Designing a minibinder against a BolA-like protein

Our target is a BolA-like protein from Rhynchospora, or possibly one domain of it: MGVTKEEVETTLTSALKPTHLEVIDTSGGCGASFEVEIVSEQFEGKRLLERHRLVNTALAEQMKQIHALSIKKALTPAQWKPEDKPQE

The site combines a helical surface, including target L48, L49 and H52, with strands carrying E35, S70 and I71. Target R47, H67 and K72 sit in adjoining loops.

We start from this minibinder of 89 residues: SEEILEKIVEEIERMTPEELKELVKRIYREHEDEPYYPAESDEEEILLVLAYDIVNFLEKNEPGELEKVKEFAIKQARNIIEMYRLLQQ

Modelled complex:
Amino acid sequence: MGVTKEEVETTLTSALKPTHLEVIDTSGGCGASFEVEIVSEQFEGKRLLERHRLVNTALAEQMKQIHALSIKKALTPAQWKPEDKPQE
Amino acid sequence: SEEILEKIVEEIERMTPEELKELVKRIYREHEDEPYYPAESDEEEILLVLAYDIVNFLEKNEPGELEKVKEFAIKQARNIIEMYRLLQQ
């Protein structure tokens, strides 16, 4: 049994309190692979490596079953504006 | 930038999955105990973040999915470089 999209969403919401969160199961619903877009004030003042560590640490229990996690975006709200958002 | 991405993709394509694994594990081991990364250049920072992500992938996928490491690495290089561009705004 894989990790559900909702479990990833709930865990990241609780740990990082994002203002924007998008989680996509890229394994066809099997819960083996996910892509994450996350915008959180908790990334303020942190370099990109630290942001990646925060996400992976928050999902530490889920990562035992997840085969691939791709962090597509890890930004602060100031870095994430609707008019500046790429369409991809 | 796009030039850095092209260099990273070309290097990854030239390596076997085993060579890529050994390289990123060496990079990761050299920096695993640092609470922050004192990068000397943008390219170095990008490579260290990429190495961190690849090591995490390998921890979940060895040995059965090692052949997928290059596809993952290229995907993450694109994501990291795009994020880096957004951080510079």

Its third helix lies mainly against the target's helical surface, and its fourth mainly along the strands. All the structures and outcomes here are computed rather than measured, so real binding may differ.

We begin with N to F at position 79, in the binder's fourth helix, where the asparagine rests against target K72. The variant behaves as an improved binder in the prediction and becomes the current lead. The phenylalanine reaches target E35 and S70 as well as K72, while binder Y36 picks up target E50. A broad ring probably covers this surface better than a small amide.

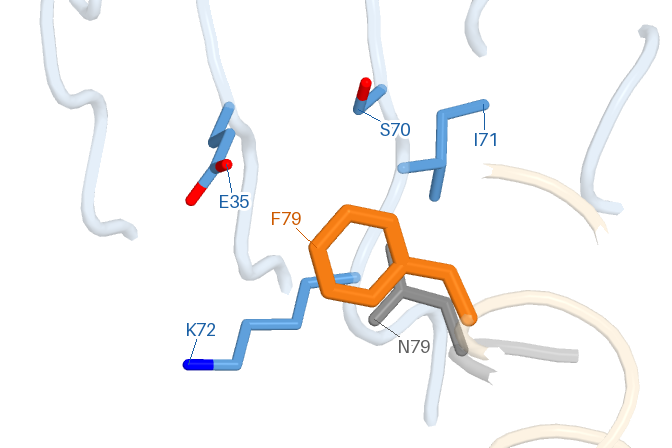
N to F at position 79 beside target E35, S70, I71 and K72, with the old side chain gray, the new one orange and target residues blue. The close-ups each come from a single predicted structure, whose polar contacts are dashed; the text follows the consensus of the predictions, so the two can differ.

Next is E to K at position 45, in the third helix. The glutamate forms a salt bridge with target R47 and hydrogen bonds to the backbone of target L48 and L49. This variant is predicted to perform far worse than the current lead, and it has no reliable bound arrangement. The likely reason is that lysine puts a positive charge beside arginine and cannot accept those hydrogen bonds.

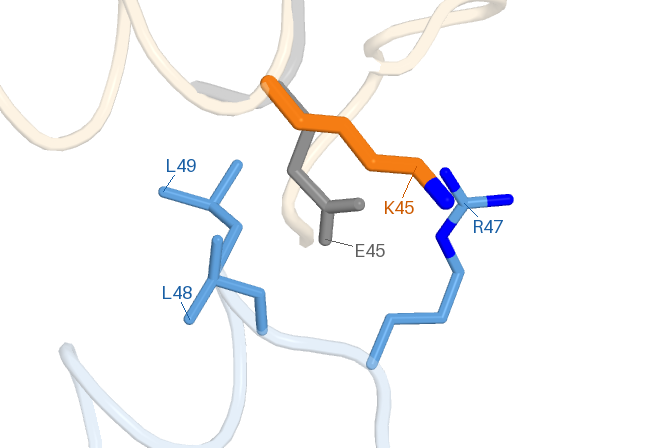
E to K at position 45, overlaid on the earlier pose near target R47, L48 and L49.

Now consider Q to N at position 76, where the fourth helix touches and hydrogen bonds to target S70. The prediction is enhanced binding, and the substitution is kept. Asparagine preserves that bond, and its shorter reach may let its neighbors settle closer. Binder F72 meets target L69, binder F79 meets target I71, and binder K60 bonds to the backbone of target M63, although binder Y36 leaves target E50.

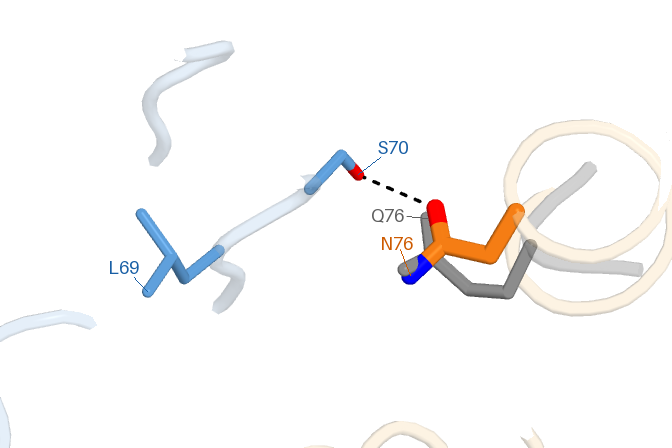
Q to N at position 76, with target L69 and S70.

We then pair H to Y at position 31 with M to Q at position 83. The histidine, in the second helix, has no lasting target contact; the methionine, in the fourth, lies against target L48, K73 and A74. Compared with the current lead, the variant shows a predicted gain in affinity, and both substitutions carry forward.

Binder Y31 stays off the interface, but Q83 hydrogen bonds to the backbone of target I71, K72 and A74. Binder I80 also meets target H52, while binder E45 loses its backbone bonds and D53 its packing against that histidine. Satisfying the target's backbone with an amide is the plausible benefit, though neither substitution is tested alone.

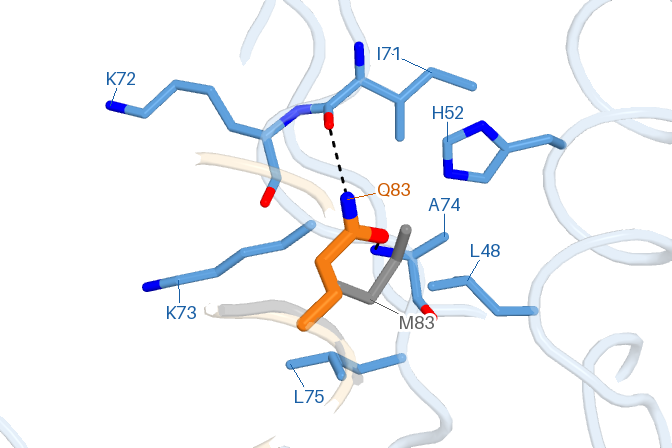
M to Q at position 83, with target L48, H52 and I71 through L75.

Another pair is Y to P at position 37 and L to I at position 87. The tyrosine, in a loop, grazes target R47, and the leucine, in the fourth helix, touches target L48. As modelled, the variant behaves much like the current lead, which stays. The proline's backbone bonds to target R47, and the isoleucine touches target L48, R51 and Q79. Extra contacts need not make a better design.

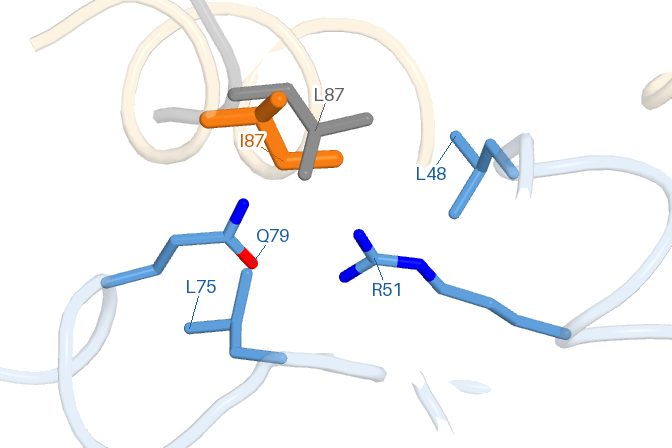
L to I at position 87, with target L48, R51, L75 and Q79.

With F to I at position 79, we replace the ring spanning target E35, S70, I71 and K72. The variant is expected to perform worse than the current lead. Isoleucine reaches only target K72, and binder N76 and I80 lose their packing against target S70 and H52. Hydrophobic character alone seems insufficient without the ring's reach.

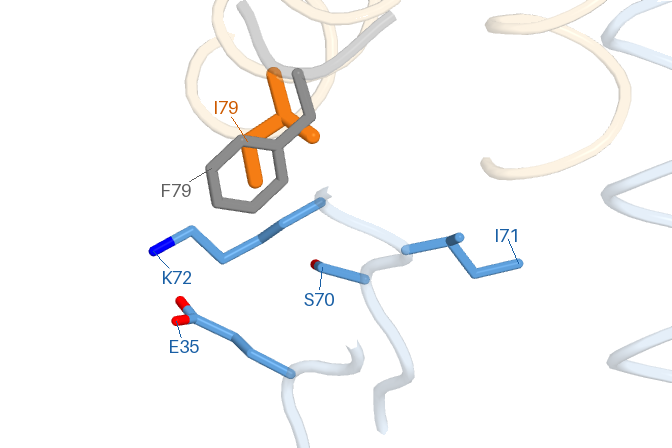
F to I at position 79, with target E35, S70, I71 and K72.

Let us look at L to F at position 48, where the binder's third helix only brushes target L49. The predicted call is essentially no effect on binding, and leucine stays. The ring makes equally glancing contact, suggesting that added bulk has little to engage here.

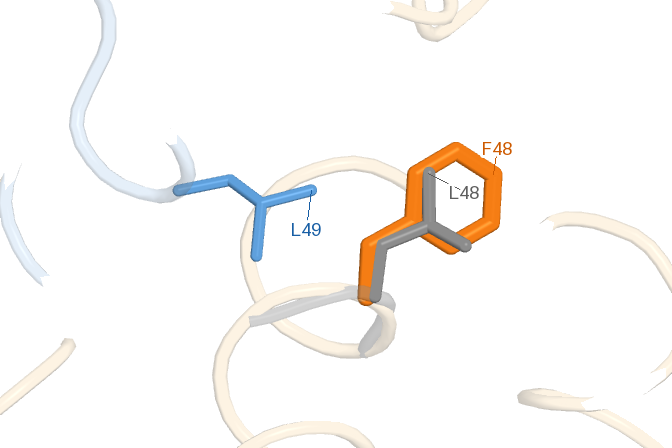
L to F at binder position 48, beside target L49.

Now we combine F to M at position 79 with Q to M at position 83, replacing the ring over target S70 and the amide bonded to the target backbone. Relative to the current lead, the computed result is a loss of affinity. Binder M79 keeps the ring's partners except target I71, while binder M83 touches target L48, K73, A74 and L75 without the backbone bonds. Either change could account for the loss.

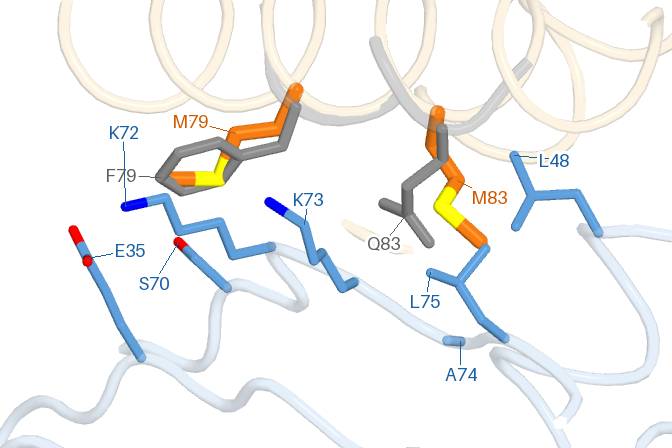
F to M at position 79 and Q to M at position 83, with target residues including E35, L48, S70 and K73.

Next come F to W at position 72 and Q to I at position 83. The phenylalanine, in the fourth helix, sits against target A68, and the glutamine bonds to the backbone around target K72. The variant behaves as a severely compromised binder in the prediction, with no dependable placement on the target. Tryptophan may crowd its spot, and isoleucine's side chain cannot hydrogen bond, but we cannot separate the effects.

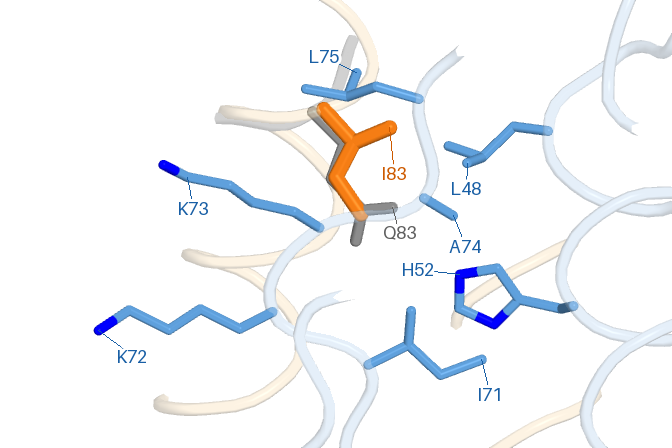
Q to I at position 83, with target L48, H52 and I71 through L75.

Take E to K at position 45 together with F to Y at position 72, changing the partners of target R47 and A68. Predicted performance is far below the current lead, and the complex is too uncertain to read contacts from. The charge reversal did similar damage alone, so this tells us little about tyrosine.

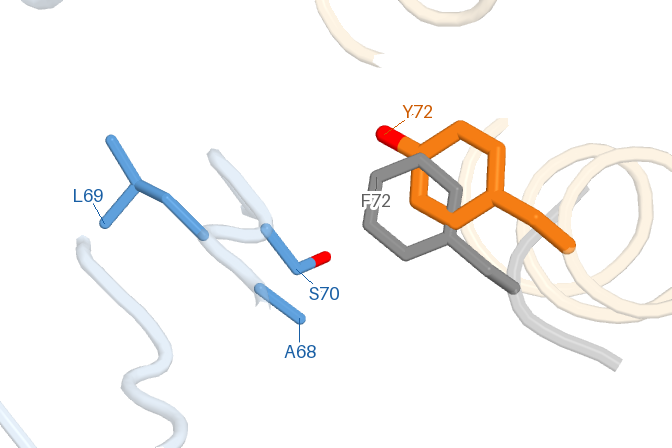
F to Y at position 72, with target A68, L69 and S70.

We turn to F to L at position 72 with N to Y at position 76, where the old residues touch target A68 and bond to target S70, respectively. The prediction is sharply reduced binding, without a trustworthy docked structure. Tyrosine may be too large for the space asparagine occupies, although losing the ring at binder position 72 could also matter.

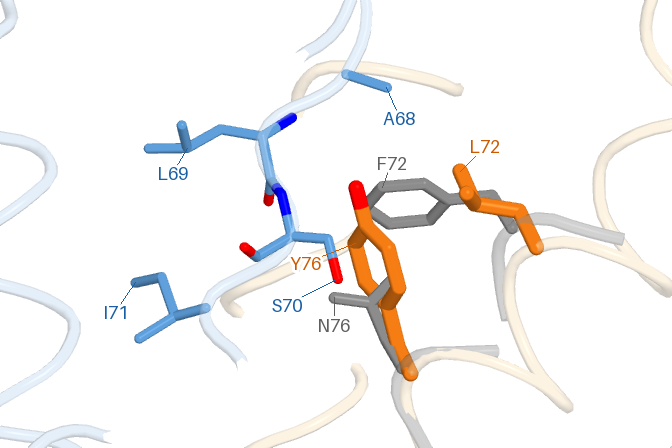
F to L at position 72 and N to Y at position 76, with target A68 through I71.

Near the end of the fourth helix, L to A at position 86 trims a side chain touching target L75. Against the current lead, predicted affinity is about unchanged, and the variant is not adopted. Alanine still touches target L75, and binder Q83 gains a hydrogen bond to target H52. The leucine's bulk appears dispensable.

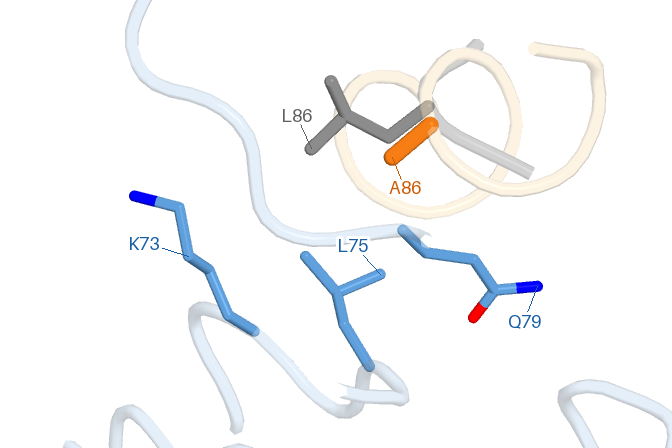
L to A at position 86, with target K73, L75 and Q79.

Then we have D to F at position 53, in the third helix, with N to H at position 76. The old residues hydrogen bond to target H52 and S70, respectively. The modelled variant behaves as a much poorer binder and cannot be placed with confidence. Rings may fit badly where small polar groups meet the target, though either substitution could be responsible.

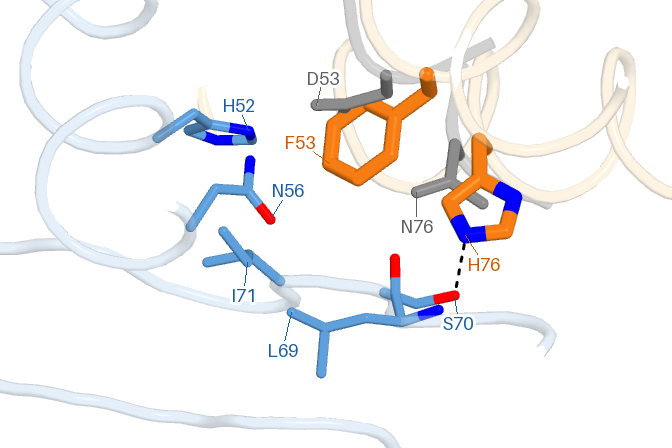
D to F at position 53 and N to H at position 76, with target residues including H52, N56 and S70.

F to Q at position 79 puts an amide in place of the ring lying across target E35, S70, I71 and K72. The variant is predicted to perform worse than the current lead. Glutamine bonds to target E35 and touches K72, but the broader coverage goes, as does binder N76's packing against target S70. The new hydrogen bond apparently cannot replace the ring's flat surface.

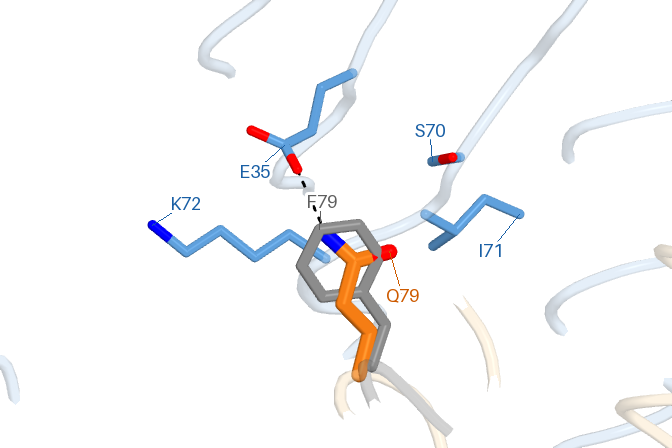
F to Q at position 79, with target E35, S70, I71 and K72.

Consider E to S at position 2 together with L to A at position 86. The glutamate, at the binder's amino terminus, makes no persistent target contact, and the leucine touches target L75. The predicted call is enhanced binding, and this becomes the current lead. Binder A86 keeps its contact and Q83 bonds to target H52, just as with the alanine alone. That points to the serine or the combination, but the serine has no steady partner, so the contacts do not explain the gain.

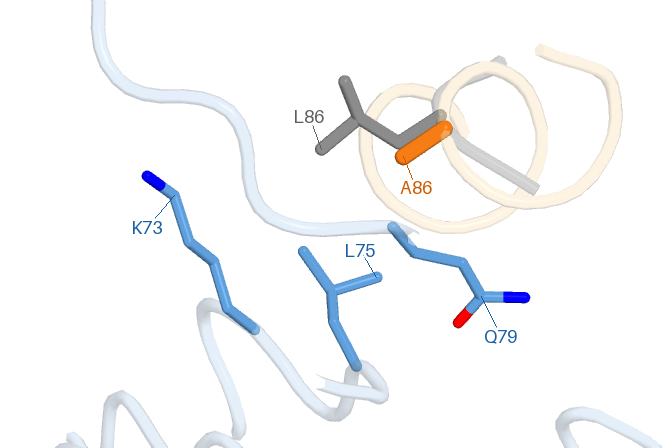
L to A at position 86, near target K73, L75 and Q79.

We also pair K to A at position 60 with L to I at position 87. The lysine, in the third helix, lies against target M63 and H67, and the leucine now meets target L48, R51 and Q79. The variant shows no appreciable change in predicted affinity, so the current lead stands. Alanine keeps only target H67, isoleucine keeps the leucine's partners, and binder N56 and N61 add contacts with target N56 and H67. Small losses and gains may cancel.

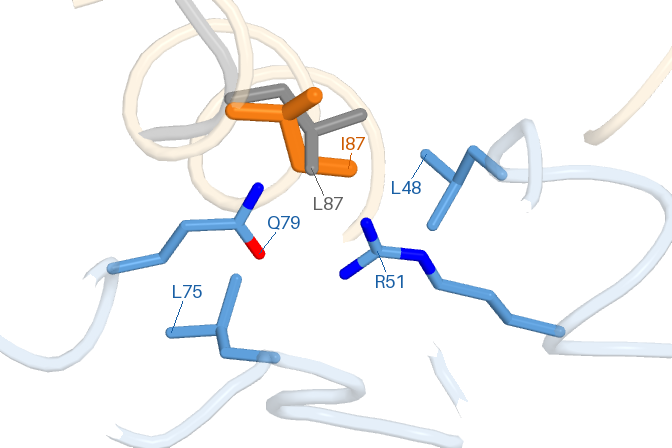
L to I at position 87, near target L48, R51, L75 and Q79.

The best design overall is this one: SSEILEKIVEEIERMTPEELKELVKRIYREYEDEPYYPAESDEEEILLVLAYDIVNFLEKNEPGELEKVKEFAIKNARFIIEQYRALQQ

It carries E to S at position 2, H to Y at position 31, Q to N at position 76, N to F at position 79, M to Q at position 83 and L to A at position 86. It is predicted to be a far better binder than the start, with a confidently modelled interface.

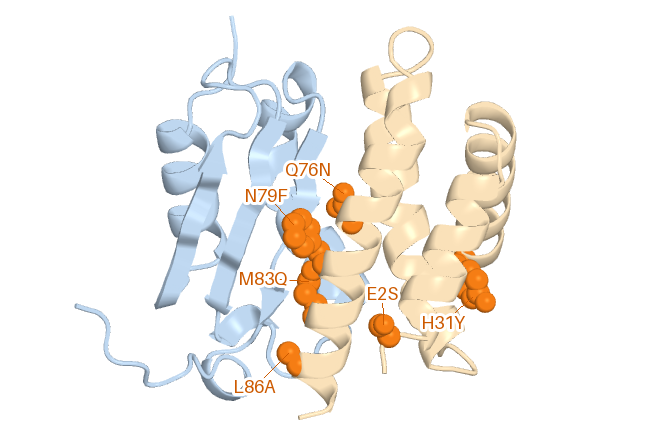
The final complex, with the target pale blue, the binder pale orange and the substituted side chains as orange spheres.

So what does this target want? Along its strands, the predictions favor a short amide at binder position 76 for target S70, and phenylalanine at position 79 spanning target E35, S70, I71 and K72. They also favor glutamine at position 83 to bond with the target backbone, although that evidence comes from paired substitutions. On the helical side, the favored design keeps acidic binder E45 against target R47, small polar D53 against target H52, and the hydrophobic surfaces of binder V49 and Y52 over target L49 and H52.

Binder positions 48, 60, 86 and 87 appear tolerant of the changes tried. The predictions argue against a positive charge at position 45 and against giving up the ring at 79. More tentatively, they favor keeping phenylalanine at 72, and avoiding bulky rings at 53 and 76 and nonpolar side chains at 83.